Q: What chemical problem does this site pose for a binder?

A: The target, the cobalamin biosynthesis protein CbiX from Gammaproteobacteria, presents a helix beside a strand, with a loop between them. Nonpolar side chains mingle with charged ones and with backbone polar groups, so a binder must cover greasy surface without leaving polar atoms stranded. Every structure and effect discussed here is computed, and none rests on a binding measurement.

Q: Here are the sequences, numbered consecutively along each chain rather than by an antibody scheme.

Target: MKSLLLIAHGSRRELSNQEVRQLTDQLRIQAGTEFKQVSCAFLELAEPSIEAEIDHCVQQGCSELFILPYFLSAGRHVSEDIPQAIARKQADYPDLRVVVLPYLGASPQLVQVLLHQLNDS

Starting nanobody: QVQLQESGGGLVQAGGSLRLSCAASGNTFSIIYMGWYRQAPGKEREFVAAILDNGFTLYADSVKGRFTISRDNAKNTVYLQMNSLKPEDTAVYYCASEFGLYWGQGTQVTVSS

This is the structural model for those sequences.
């Protein structure tokens, strides 16, 4: 069973975290039926944490977890913090297959998304 | 696609040492995670050790202090130095990369008492 997990930094400003949750709801609607769970988690300052949400996904029957880092650049969080959290959970769940997708800023479609703003009427 | 090939398994007496290697080939740019798992007959596969490209390491409690994982990023190869081996370390040892996305075929380690 497949799960999709959007990972964001987290913020003391709950409105910012709510934007991430709303984006996750839109992902759930559009991701199709192959993903039984679509959720988000935060590195800090908001719940759930990455490790807690991975535990939750496994408890719900996840065997294949797709991780989408919601970051515009490859900083410490993308290159260190997220991989370390995943490694700890992989050790806890040896049968869990984890696919780490490119972070948002590395998407080949990002430039098209930005330029599409020019066509908004 | 990444292909993984383990080597270095064999028969060793209790208290002895063995070094496993796992070489990655294919599309090996940006391999972040490499790790070792093992499976004894009739048991579930269990985690042994993992190492990230930045040097972060993680070990199962059962092997801490006896096993050391290391990697050579230029060769895309991970090593498992196994010291003070015990009969309960007997298993097929599997190399994994990219958090379990790719697996090797396994190498047998047998520790005789």
């Amino acid at each position: 069973m497949k799960s999709l997990l959007l990972i964001a930094h987290g913020s003391r400003r709950e409105l910012s975290n709510q934007e991430v949750r709303q984006l996750t709801d839109q992902l759930r609607i559009q991701a199709g039926t192959e993903f039984k769970q679509v959720s988000c988690a935060f590195l800090e300052l908001a719940e759930p944490s990455i490790e807690a949400e991975i535990d939750h996904c496994v408890q719900q029957g996840c065997s294949e977890l797709f991780i989408l880092p919601y970051f515009l650049s490859a900083g410490r969080h993308v290159s260190e913090d997220i991989p370390q959290a995943i490694a700890r959970k992989q050790a806890d769940y040896p049968d869990l297959r984890v696919v780490v997708l490119p972070y948002l800023g590395a998407s080949p479609q990002l430039v098209q998304v930005l330029l599409h703003q020019l066509n908004d009427s | 696609q990444v292909q993984l090939q383990e080597s270095g398994g064999g028969l060793v007496q209790a208290g002895g040492s063995l070094r496993l290697s796992c070489a990655a080939s294919g599309n090996t740019f940006s391999i972040i995670y490499m790790g070792w798992y093992r499976q004894a007959p009739g048991k579930e596969r269990e985690f042994v050790a993992a190492i990230l490209d930045n040097g972060f390491t993680l070990y199962a409690d059962s092997v801490k202090g006896r096993f050391t994982i290391s990697r050579d990023n230029a060769k895309n190869t991970v090593y498992l130095q196994m010291n003070s081996l015990k009969p309960e370390d007997t298993a097929v040892y599997y190399c994994a990369s990219e958090f379990g996305l790719y697996w090797g075929q396994g190498t047998q380690v047998t520790v005789s008492s």

How does this first baseline sit?

A: The binder's CDR1 and CDR2 lie against the target's helix, around Pro83 to Arg88. CDR3 reaches both the helix and the strand from Arg97 to Val100, while framework residues meet the target's Ala91, Pro94 and Asp95.

Q: The opening round changes the binder's leucine 58 to glutamine. What happens?

A: Computed binding goes down sharply. Leu58, in CDR2, rests against the target's Arg88, and the variant has no reliable placement. Leucine may suit the nonpolar stem of that arginine better than an amide does.

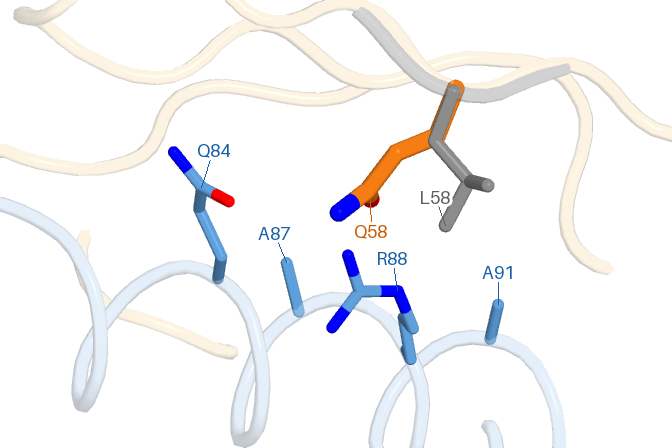
Leucine 58 to glutamine, overlaid on the baseline pose near target Gln84, Ala87, Arg88 and Ala91, with the old side chain gray, the new orange and the target blue. Throughout, dashed lines are the polar contacts of just the one model drawn; the text goes by what most predictions agree on, which may be fewer bonds.

Q: What about leucine 52 to isoleucine, also in CDR2?

A: That is a predicted loss. Leucine touches the target's Pro83 and Gln84, whereas isoleucine keeps only Pro83. Both are hydrophobic, so shape probably matters: isoleucine branches closer to the backbone.

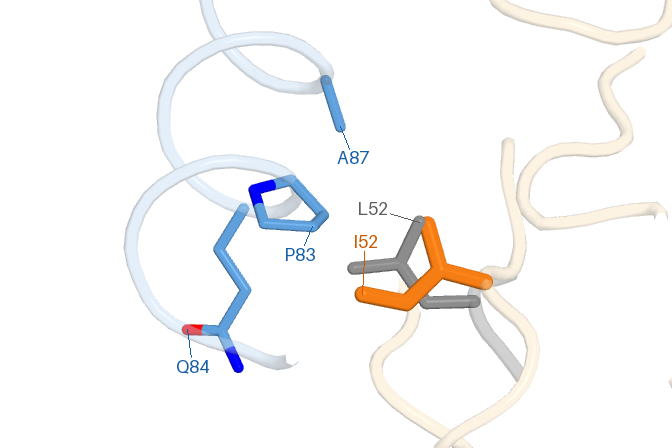
Leucine 52 to isoleucine beside target Pro83, Gln84 and Ala87.

Q: And leucine 52 to serine, glycine 100 to arginine and leucine 101 to valine together?

A: The predicted loss is large, with no dependable pose. In the baseline, Leu52 covers the helix, while in CDR3 Gly100 grazes the target's Arg97 and Leu101 lies on Arg97 and Val99. Smaller side chains and charge repulsion could both hurt, but their effects cannot be separated.

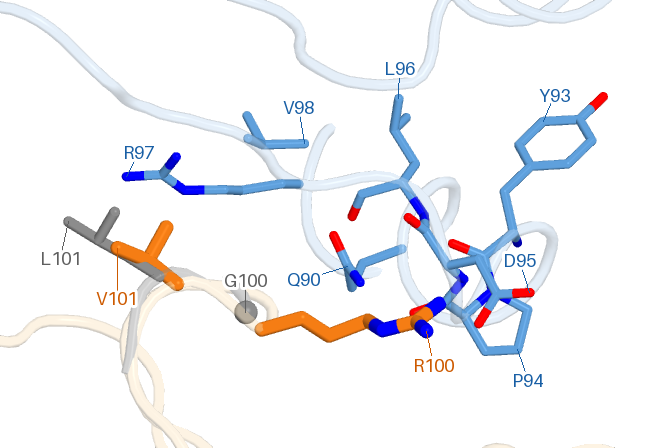
Glycine 100 to arginine and leucine 101 to valine, overlaid on the baseline pose near target Gln90 and Tyr93 through Val98.

Q: How do phenylalanine 56 to tyrosine, leucine 58 to asparagine and leucine 101 to arginine fare?

A: Computed binding falls steeply, and the binder's position becomes uncertain. These sites originally contact the target's Gln84, Arg88 and Arg97 with Val99, respectively. An amide at 58 echoes the first round, although any of the substitutions could contribute.

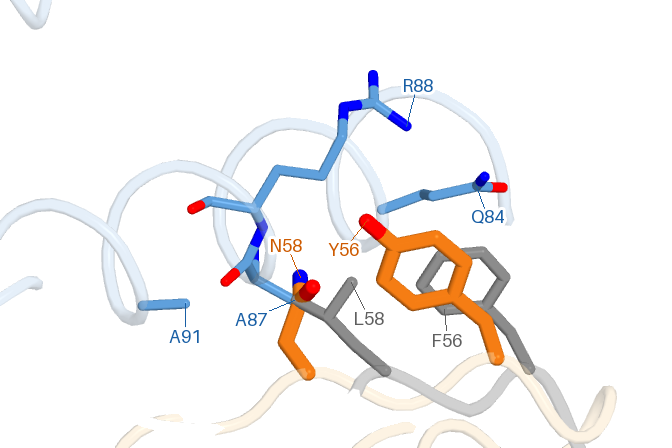
Leucine 58 to asparagine and phenylalanine 56 to tyrosine near target Gln84, Ala87, Arg88 and Ala91.

Q: What does leucine 101 to asparagine do?

A: Computed binding goes up, and this becomes the baseline. Asn101 gives up leucine's contact with the target's Val99, stays against Arg97 and adds a hydrogen bond to the backbone of Val98. A short amide seems well suited to the strand's exposed edge.

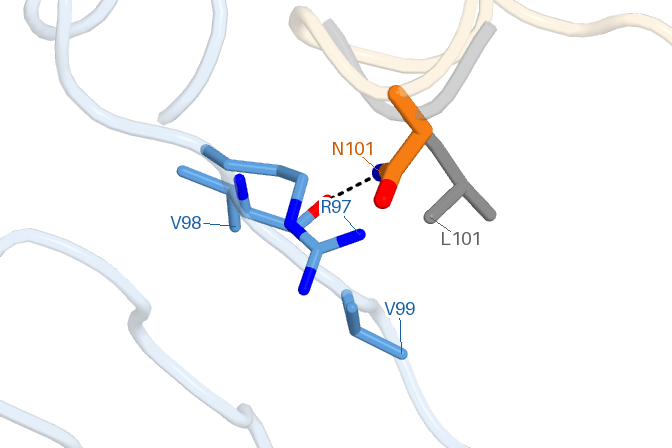
Leucine 101 to asparagine beside target Arg97, Val98 and Val99.

Q: Next come phenylalanine 56 to threonine, phenylalanine 99 to valine and asparagine 101 to phenylalanine.

A: They bring a large predicted loss and no trustworthy pose. Gone are the ring against the target's Gln84, the amide that bonds to Val98, and the CDR3 ring nestled among Pro83, Ile86, Ala87, Val98 and Val100. Any of these removals might be costly.

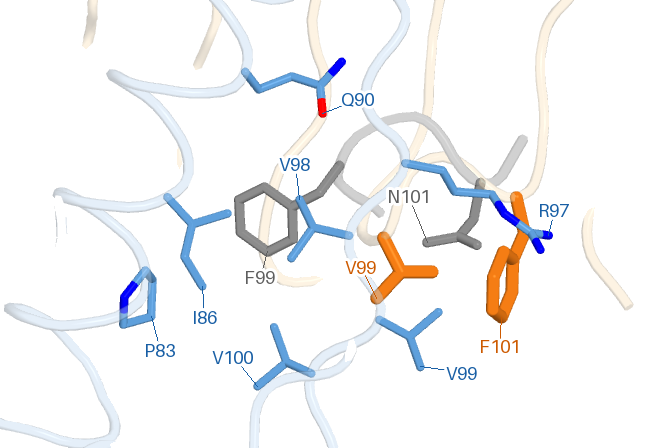
Phenylalanine 99 to valine and asparagine 101 to phenylalanine, overlaid on the baseline pose near target Pro83, Ile86, Gln90 and Arg97 through Val100.

Q: And phenylalanine 99 to tryptophan?

A: Computed binding is essentially unchanged, so the baseline keeps phenylalanine. Tryptophan touches the same target residues and preserves the main-chain hydrogen bond with Val98. This nonpolar patch between helix and strand apparently accepts either ring.

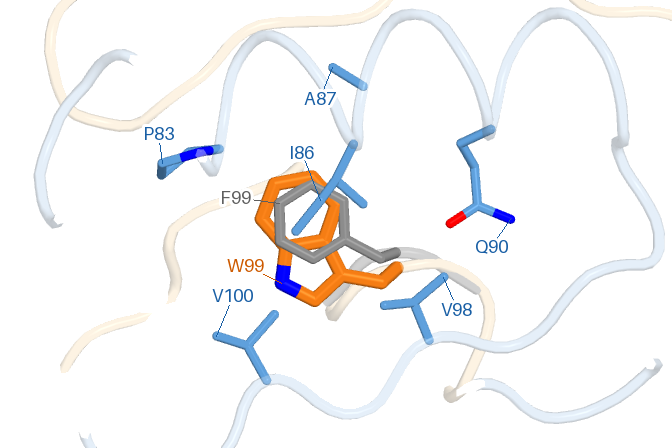
Phenylalanine 99 to tryptophan among target Pro83, Ile86, Ala87, Gln90, Val98 and Val100.

Q: What follows from leucine 58 to phenylalanine, glutamate 98 to aspartate and asparagine 101 to threonine?

A: A heavy predicted loss follows, with the placement unresolved. The binder's Glu98 only brushes the target's Val98, whereas Leu58 leans on Arg88 and Asn101 bonds to the strand. Those last two look like the likelier causes, but neither is isolated.

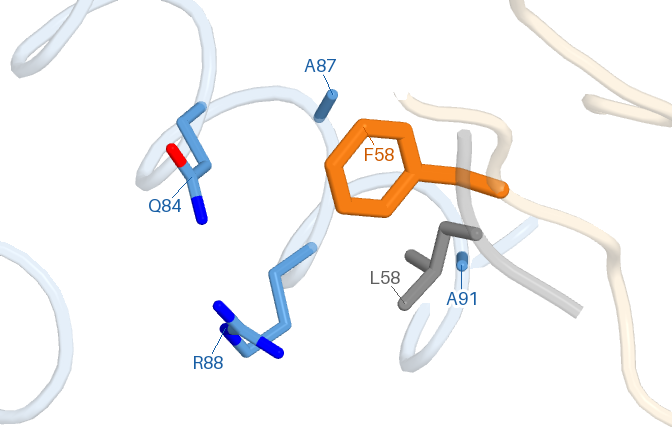
Leucine 58 to phenylalanine near target Gln84, Ala87, Arg88 and Ala91.

Q: How about phenylalanine 56 to tryptophan?

A: This gives a predicted gain and is carried forward alongside Asn101. Phenylalanine in this CDR2 position meets only the target's Gln84, while tryptophan also reaches Ala87. The broader ring probably covers more of the helix, where alanine's small side chain leaves room.

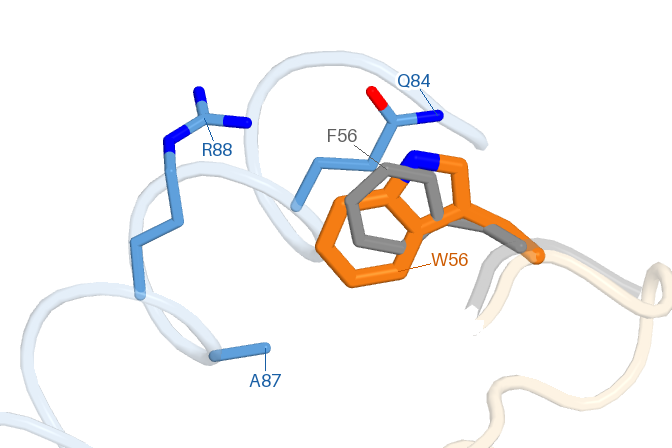
Phenylalanine 56 to tryptophan beside target Gln84, Ala87 and Arg88.

Q: What if the substitution is asparagine 101 to proline?

A: Computed binding drops a long way. In the current baseline, Asn101 lies against the target's Arg97 and hydrogen-bonds to both it and the Val98 backbone. Proline merely skims Val98. It has no hydrogen to donate and may also distort CDR3.

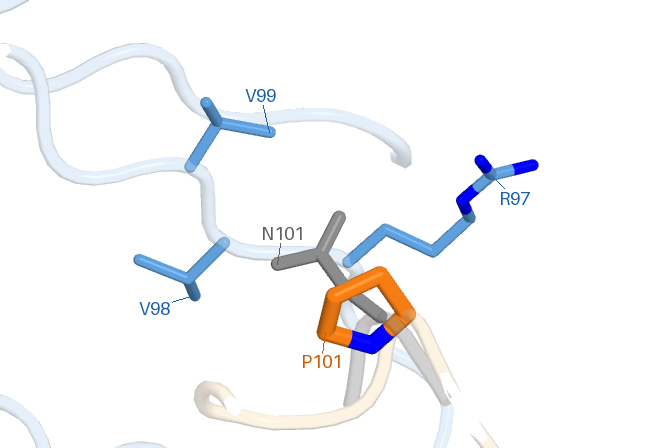
Asparagine 101 to proline beside target Arg97, Val98 and Val99.

Q: And asparagine 101 to glutamate?

A: Computed binding goes down. Glutamate stays against the target's Arg97 and forms a salt bridge with it, but the bond to the Val98 backbone disappears. An exposed charge pair, competing with water, may be worth less than that bond.

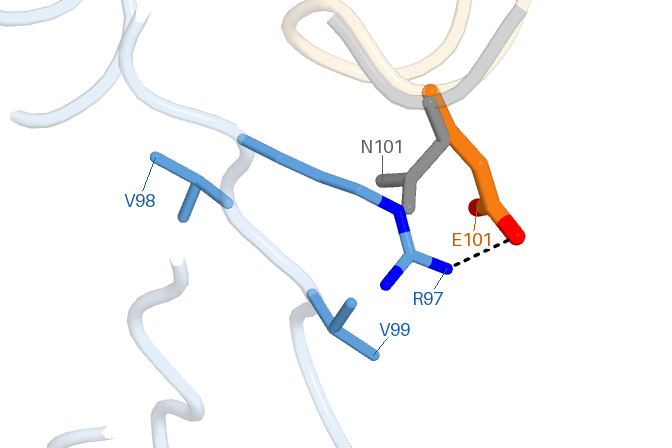
Asparagine 101 to glutamate beside target Arg97, Val98 and Val99.

Q: In CDR1, what comes of tyrosine 33 to proline?

A: The result is a large predicted loss. Tyr33 sits against the target's Ala87, and the variant finds no convincing pose. Proline removes the aromatic surface and constrains the backbone, and either could be responsible.

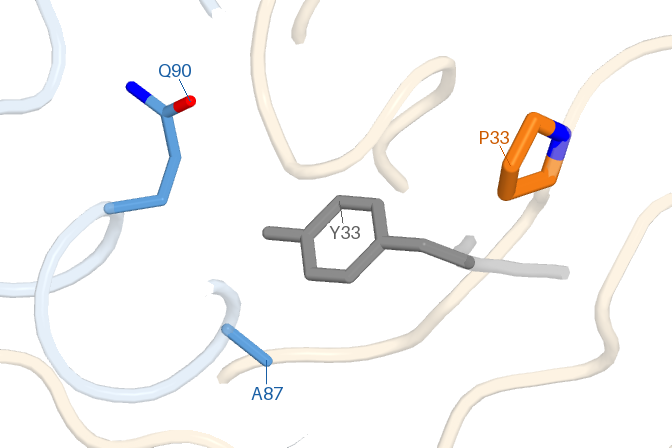
Tyrosine 33 to proline near target Ala87 and Gln90.

Q: Take aspartate 53 to serine, leucine 58 to glutamine and phenylalanine 99 to tryptophan.

A: Computed binding goes far down, leaving the pose uncertain. Asp53, in CDR2, has no lasting target contact, and Trp99 alone was neutral on the nonpolar patch. Gln58, replacing the leucine against the target's Arg88, is the leading suspect, since it caused a large predicted loss by itself.

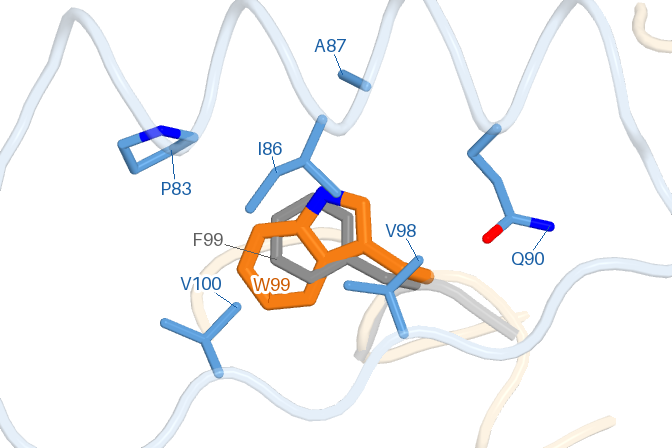
Phenylalanine 99 to tryptophan, overlaid on the baseline pose near target Pro83, Ile86, Ala87, Gln90, Val98 and Val100.

Q: What does tryptophan 56 to isoleucine do?

A: It produces a steep predicted loss. Isoleucine keeps the target's Gln84 but loses Ala87, and although the binder's Leu58 now touches that alanine, this does not compensate. The position seems to need a broad ring more than hydrophobicity alone.

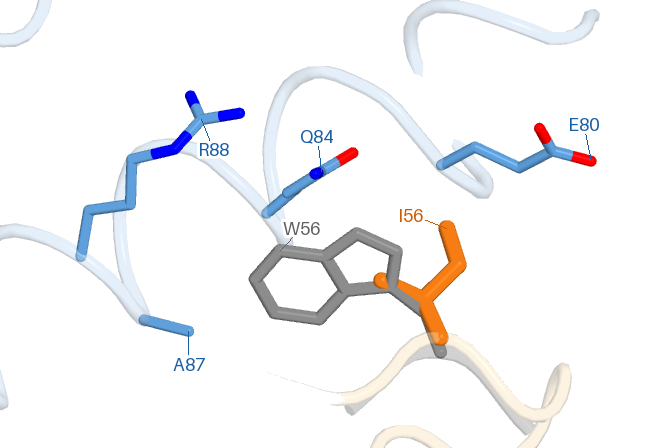
Tryptophan 56 to isoleucine near target Glu80, Gln84, Ala87 and Arg88.

Q: And glycine 100 to proline?

A: Computed binding goes down heavily. Glycine lightly touches the target's Gln90 and Arg97, and proline presses more fully on Gln90. However, the binder's Tyr37 loses its hydrogen bond to the Gln90 backbone, and Asn101 loses its bond to Val98. The rigid ring plausibly shifts its neighbours out of alignment.

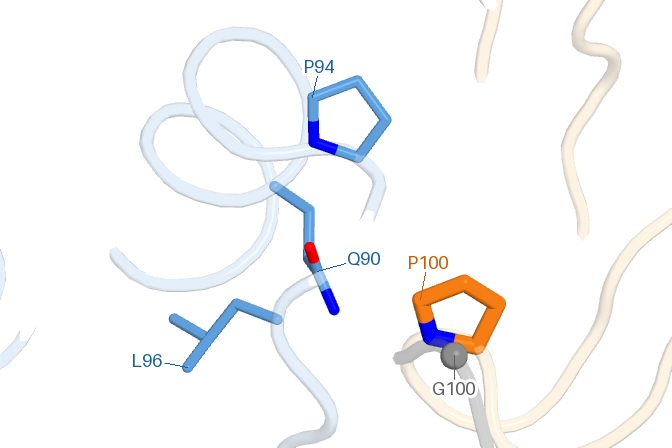
Glycine 100 to proline near target Gln90, Pro94 and Leu96.

Q: What about threonine 57 to isoleucine, phenylalanine 99 to tryptophan and glycine 100 to leucine?

A: Together they yield a predicted gain, and all are kept. Leu100 lies against the target's Gln90 and Pro94, which glycine scarcely reached. Trp99 retains phenylalanine's contacts and adds packing and a backbone hydrogen bond with Gln90, while Asn101 loses its hydrogen bond to Arg97. Residue 57, in CDR2, has no steady target contact before or after. Fuller coverage around Gln90 may explain the gain, but tryptophan alone was neutral earlier and no single substitution can take the credit.

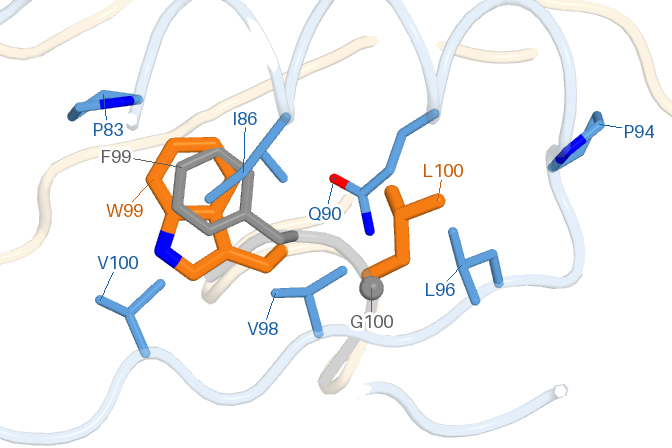
Phenylalanine 99 to tryptophan and glycine 100 to leucine among target Pro83, Ile86, Gln90, Pro94, Leu96, Val98 and Val100.

Q: Which design is best overall?

A: That last one, carrying Trp56, Ile57, Trp99, Leu100 and Asn101. Its computed binding is far above the starting design's, and its interface is predicted with confidence.

Final sequence: QVQLQESGGGLVQAGGSLRLSCAASGNTFSIIYMGWYRQAPGKEREFVAAILDNGWILYADSVKGRFTISRDNAKNTVYLQMNSLKPEDTAVYYCASEWLNYWGQGTQVTVSS

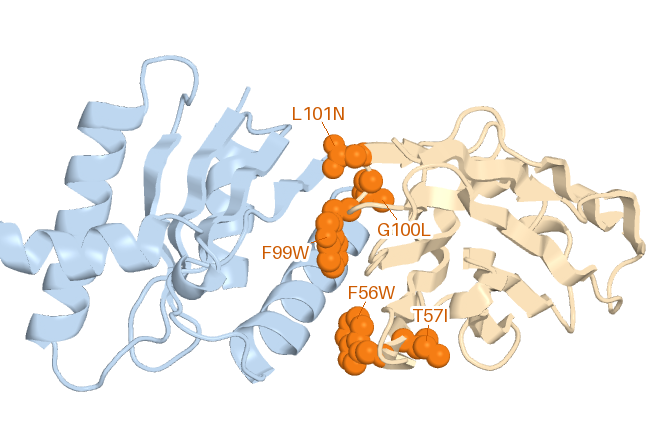
The final complex, with the target pale blue, the binder pale orange and side chains that differ from the start as orange spheres.

Q: What does this target want from a binder?

A: Along the helix, the predictions favor broad, largely nonpolar coverage: the binder's Tyr33 on Ala87, Leu52 on Pro83 and Gln84, Trp56 across Gln84, Ala87 and Arg88, and Leu58 on Arg88. Between helix and strand they favor phenylalanine or tryptophan at 99, with its main chain bonded to the target's Val98. Leucine at 100 fits against Gln90 and Pro94, though its support comes only from a combination. At 101 they favor a short amide that bonds to the strand's backbone. The framework's Tyr37 and Phe47 complete the interface around the target's Gln90, Pro94 and Ala91, but were never varied.

The predictions argue against proline at 33, 100 or 101, isoleucine at 52 or 56, glutamine at 58, and trading the backbone hydrogen bond at 101 for a salt bridge.